# Side-chain preferences of a minibinder against peptide deformylase

A metal-binding cysteine sits in a loop of the target site on bacterial peptide deformylase, the enzyme that removes the formyl group from newly made proteins. The binder is a 65-residue miniprotein.

Target sequence: MLKVIKYPNPILKKVAEPVRIFDEALKKIVDAMYETMYASYGIGLAAPQVADSRRFFVIDIHYRPEENELINKDPMVFINPEIIKKEEDIIWEEGCLSLPGLLIPVKRSKKIILKAQDLEGSFIEIQAEDLKAVCIQHELDHLNGVLLTDKLTKEELTLFKKKMERGEILRIESEDEHHPALMG

Starting binder: MVIDIRLRNKKLAKKIEKDLREAYKKMSDEEFEKFARKYLKGLGNPYIYKNEDGELVVEVYPPQI

All structures and outcomes described here are computed, and none has been checked by experiment. Each candidate makes its substitutions in the running best binder and is compared with it.

## 1. Y47D

Y47D, in the binder's second strand, is predicted to destabilize the complex. Tyr47 rests against target Pro100 and Gly101, whereas the aspartate variant cannot be placed reliably. A short, charged side chain probably cannot replace the ring's cover of this uncharged loop.

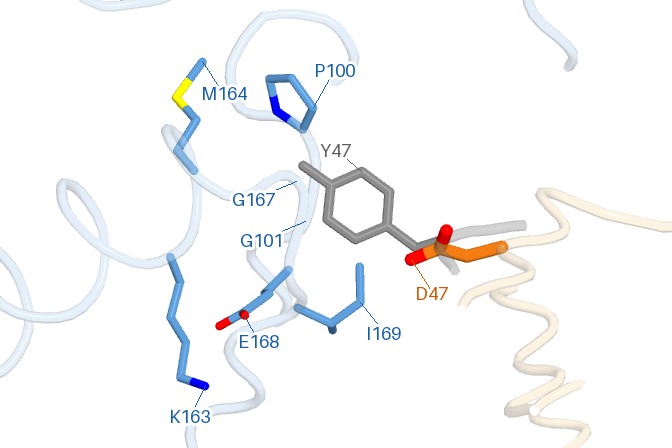
Y47D, with the old side chain in gray, the new one in orange, and target residues including Pro100 and Gly101 in blue. These views use one predicted model apiece and draw its polar contacts as dashes; only those that persist from model to model count as bonds in the text.

## 2. Y61M

With Y61M, in the binder's C-terminal loop, predicted binding is greatly improved. Methionine gives up the tyrosine's hydrogen bonds to target Lys163 and the Gly101 backbone, but keeps contact with Gly101 and Leu103 and adds Ile169. A flexible, nonpolar chain may fit this hydrophobic patch better than a rigid ring.

Elsewhere, binder Asp4 gains a salt bridge to target Arg171, and binder Arg8 engages target Ile61 and Arg64. This candidate becomes the running best.

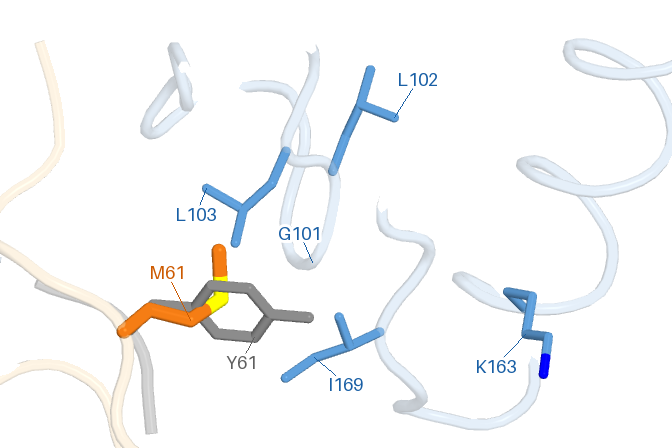
Y61M beside target Gly101, Leu103, Lys163 and Ile169.

## 3. R8K, L12F and Q64Y

The candidate combining L12F in the first helix with R8K and Q64Y in loops is expected to be a much weaker binder. Lys8 loses the arginine's contacts with target Ile61 and Arg64, and Phe12 lacks the leucine's steady contact with target Glu66. Tyr64 keeps its main-chain hydrogen bonds but trades a bond to the target backbone at Cys96 for one at Gly101. Any of these changes could contribute.

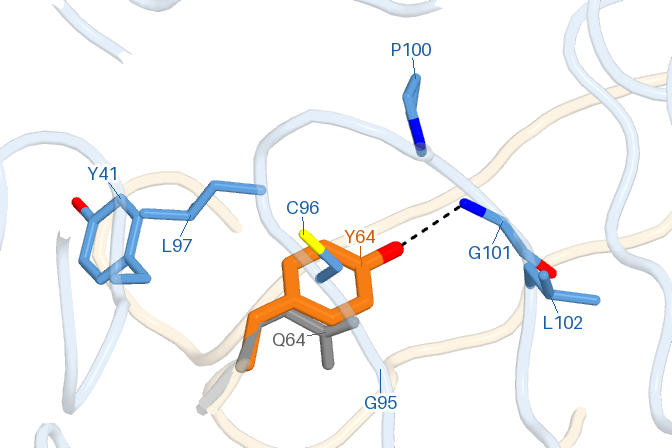
Q64Y near target Gly95, Cys96, Leu97 and Gly101.

## 4. L7W, P63K and I65V

The loop substitutions L7W, P63K and I65V are together predicted to be severely damaging. Beforehand, binder Leu7 meets target Glu66, binder Pro63 grazes target Tyr41 and Ile43, and binder Ile65 occupies a target pocket lined by Ile43, Glu94, Cys135 and His138. No dependable arrangement emerges for the variant. Valine may underfill the pocket, but its effect is not isolated.

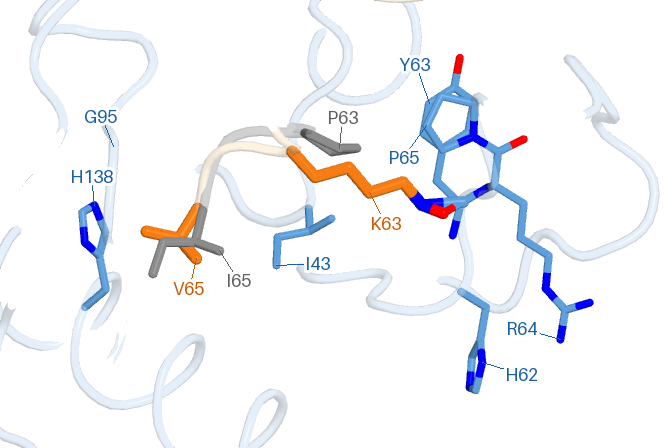
I65V and P63K with target Ile43, Pro65, Gly95 and His138.

## 5. G44T

G44T, in a binder loop, reduces predicted binding. Threonine makes fuller contact with target Tyr41 than glycine does, but the main-chain hydrogen bond between that tyrosine and binder Gln64 disappears. The branched side chain may disturb the local backbone fit, costing more than the new contact returns.

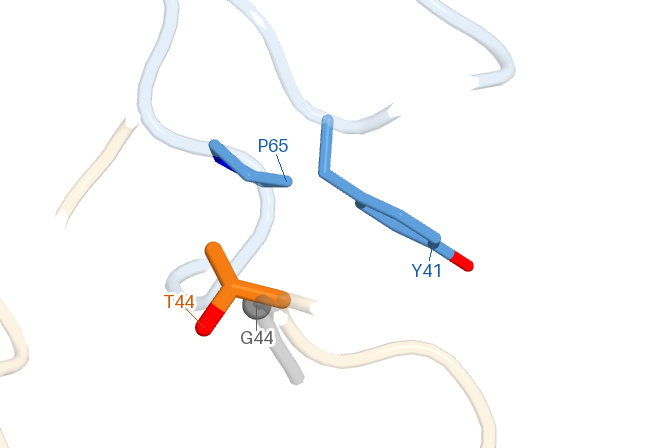
G44T beside target Tyr41 and Pro65.

## 6. I65M

At the binder's C-terminus, I65M is predicted to stabilize the complex. Methionine retains the isoleucine's pocket contacts and its main-chain hydrogen bond to target Gly95, and also reaches target Val134. The longer, unbranched chain plausibly fills the pocket more completely.

Binder Asn9 and Gly42 gain contacts with target Glu67 and Tyr41, respectively, while binder Arg8 and Gln64 lose their packing against target Arg64 and Cys96. Met65 is carried forward.

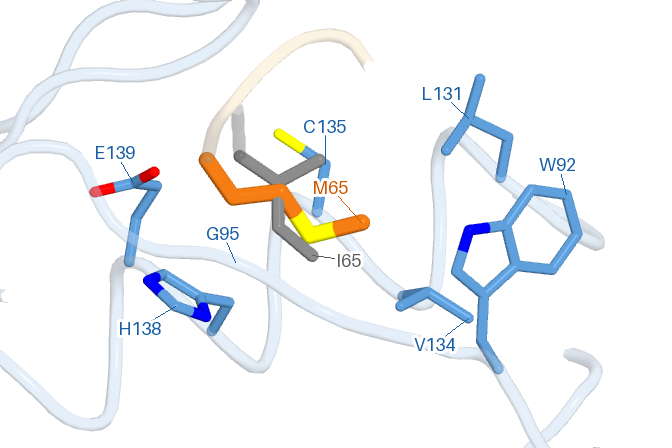
I65M among target Gly95, Val134, Cys135 and His138.

## 7. G42N, N45Y and E59M

Predicted binding is essentially unchanged by G42N and N45Y in a loop together with E59M in the third strand. Binder positions 42 and 45 lose their hydrogen bonds to target Tyr41 and Ser40, respectively, and now only skim the surface. Met59 stays against target Ile169 without the glutamate's salt bridge to Arg171. These polar contacts may matter little, or gains may offset their loss. The running best stands.

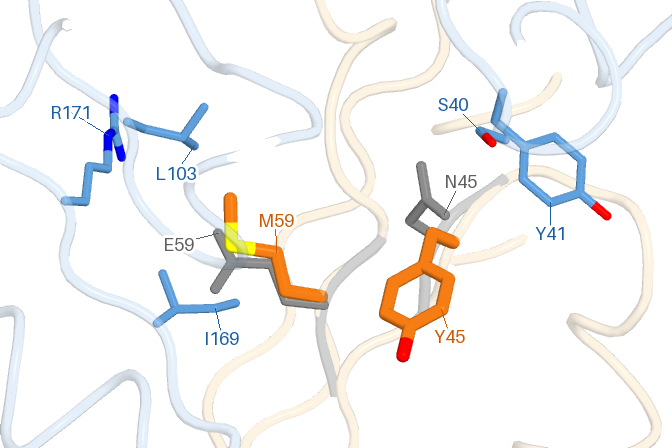
E59M and N45Y with target Ser40, Tyr41, Ile169 and Arg171.

## 8. E52W, M61S and Q64W

With the loop substitutions E52W, M61S and Q64W, the design is predicted to bind far more weakly. Its placement is too uncertain to yield contacts. Trp52 cannot reproduce the glutamate's salt bridge to target Arg166, Ser61 offers little nonpolar surface to target Leu103 and Ile169, and Trp64 may crowd the target loop around Cys96. Their separate effects are unknown.

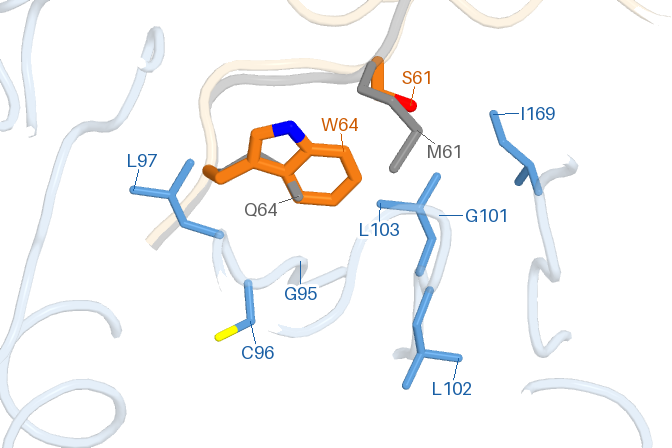
Q64W and M61S near target Cys96, Leu97, Leu103 and Ile169.

## 9. D4E

D4E, in the first strand, is predicted to be tolerated, with no clear gain. The aspartate's salt bridge to target Arg171 gives way to a glancing contact, suggesting that this ion pair contributes little here. The running best keeps Asp4.

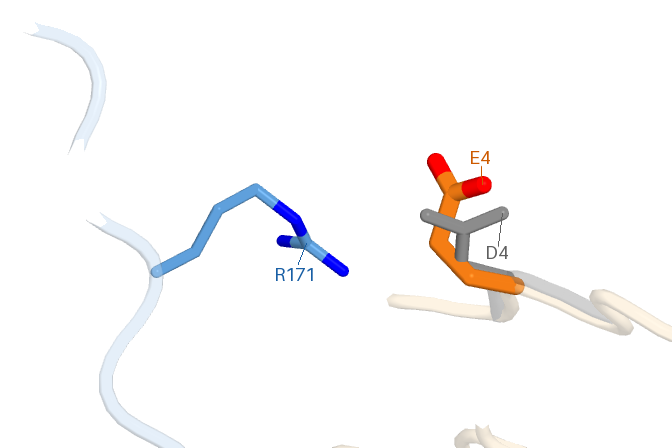
D4E beside target Arg171.

## 10. P63F, Q64R and M65I

Changing the binder's tail with P63F, Q64R and M65I is predicted to destabilize the complex severely. In the running best, these positions respectively touch target Ile43, hydrogen-bond to the Cys96 backbone and fill the pocket. The variant has no reliable bound structure. M65I reverses candidate 6, but earlier designs accommodate isoleucine, so the other substitutions probably add to the damage.

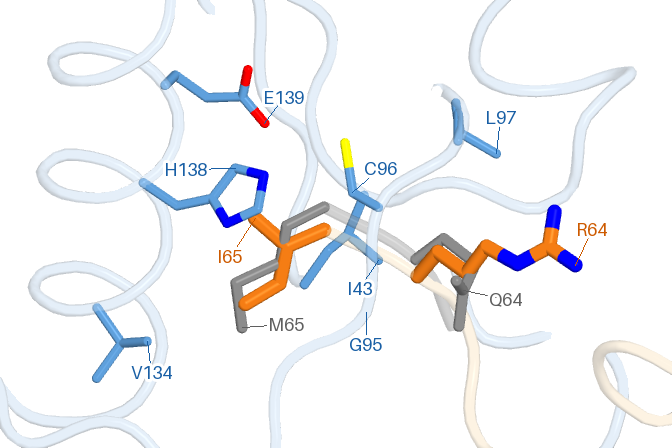
M65I and Q64R with target Ile43, Cys96, Val134 and His138.

## 11. L7A, L43M and N45V

L7A, L43M and N45V, all in loops, give what is expected to be a weaker binder. Binder positions 7 and 43 still meet target Glu66. Binder Val45 still lies against target Tyr41 but lacks the asparagine's hydrogen bond to the Ser40 backbone. Candidate 7 loses that bond without a net penalty, so the contacts do not readily explain this result.

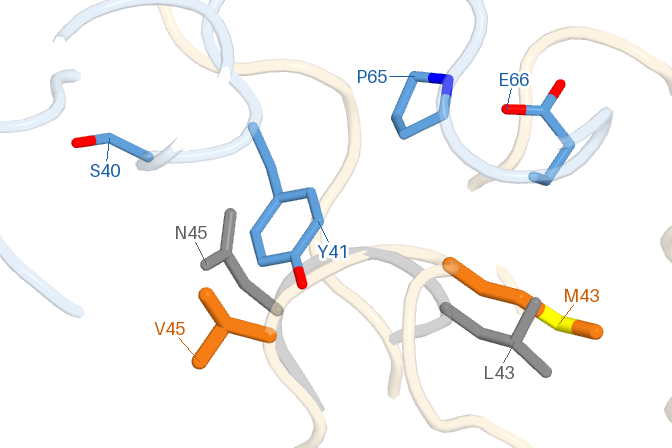
N45V and L43M near target Ser40, Tyr41 and Glu66.

## 12. P62Y

P62Y, in the C-terminal loop, is predicted to be highly damaging. Proline leans on target Leu103, while tyrosine instead contacts target Tyr41, Ile43, Tyr63 and Pro65. Binder Asn9, Gly42 and Tyr47 lose contacts elsewhere. Proline's restricted backbone may hold the tail in a shape worth more than the tyrosine's added surface.

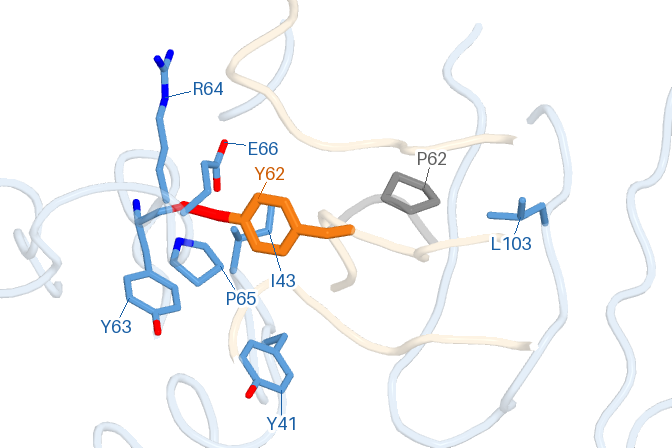
P62Y among target Tyr41, Ile43, Tyr63, Pro65 and Leu103.

## 13. D4E, N45D and E59M

Combining the strand substitutions D4E and E59M with N45D in a loop is predicted to be advantageous. Binder Glu4 now maintains the salt bridge to target Arg171, while binder position 59 gives up its own and stays against target Ile169. Binder Asp45 loses the hydrogen bond to target Ser40 and only brushes Tyr41.

Removing binder Glu59 may free the arginine to pair with Glu4, but no single substitution can be credited. All three enter the running best.

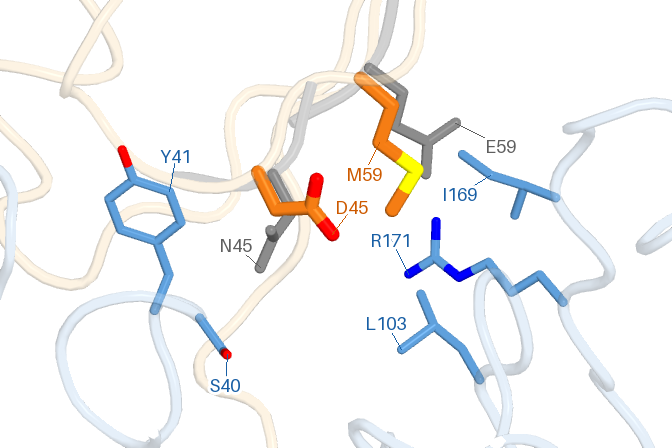
E59M and N45D with target Ser40, Tyr41, Ile169 and Arg171.

## 14. D45L

The loop substitution D45L leaves predicted binding about the same. Leucine sits more fully against target Tyr41 than aspartate does, so neither that packing nor the negative charge appears decisive. The binder retains Asp45.

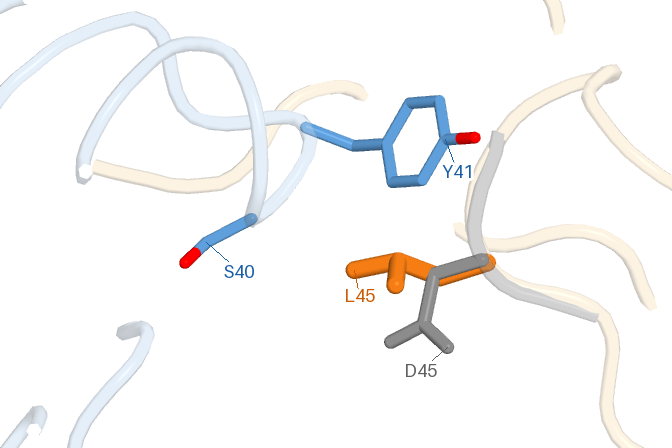
D45L beside target Ser40 and Tyr41.

## 15. Y49H

With Y49H in the second strand, the candidate is predicted to bind more weakly. Histidine preserves the contact with target Glu168 and the hydrogen bond to the Ile169 backbone, but loses the packing against Ile169. Binder Tyr47 also parts from target Glu168, and binder Glu52 from target Arg166. The smaller, more polar ring probably covers this segment less well.

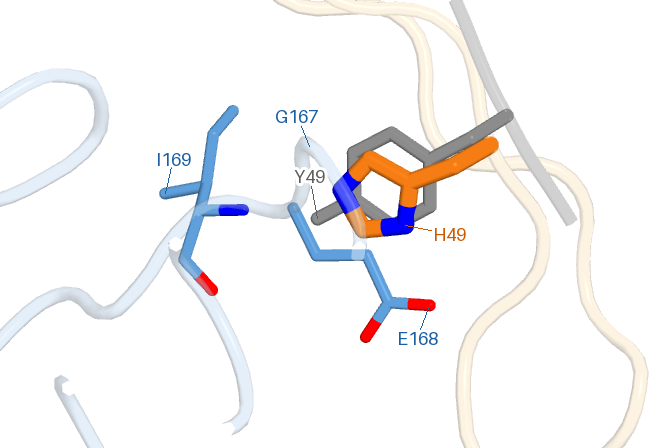
Y49H near target Gly167, Glu168 and Ile169.

## The final design and what the target favors

Candidate 13 is the overall best. It carries D4E, N45D, E59M, Y61M and I65M, has a confidently modelled interface, and is predicted to bind much more tightly than the starting design.

Final binder: MVIEIRLRNKKLAKKIEKDLREAYKKMSDEEFEKFARKYLKGLGDPYIYKNEDGELVVMVMPPQM

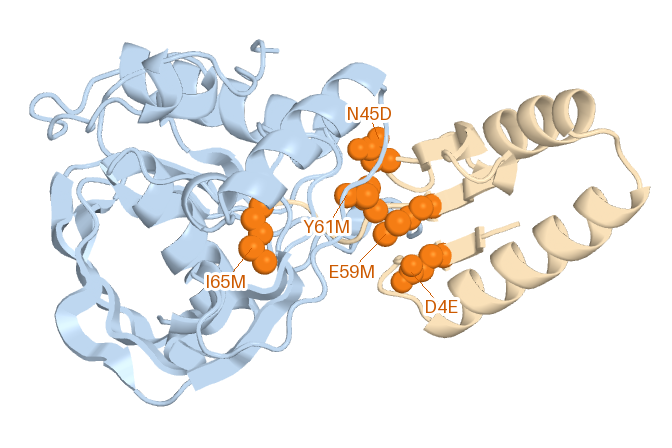
The final complex, with the target in pale blue, the binder in pale orange and side chains that differ from the start as orange spheres.

The predictions favor flexible, nonpolar side chains at two binder positions: Met61 against target Leu103 and Ile169, and Met65 in the pocket beside target Val134, Cys135 and His138. Between them, binder Pro62 is strongly preferred to tyrosine. Binder Pro63 and Gln64, the latter hydrogen-bonded to the target backbone, seem worth keeping, although they are only replaced alongside other residues.

On the binder's strands, the predictions favor tyrosines at 47 and 49 to cover the target around Gly101 and Ile169. An acidic residue at binder position 4 suits target Arg171, with methionine accommodated at 59, while loop position 45 accepts either aspartate or leucine. The predictions argue against smaller polar replacements for the tyrosines, and against added bulk at binder positions 44 and 62, even where it creates new contacts.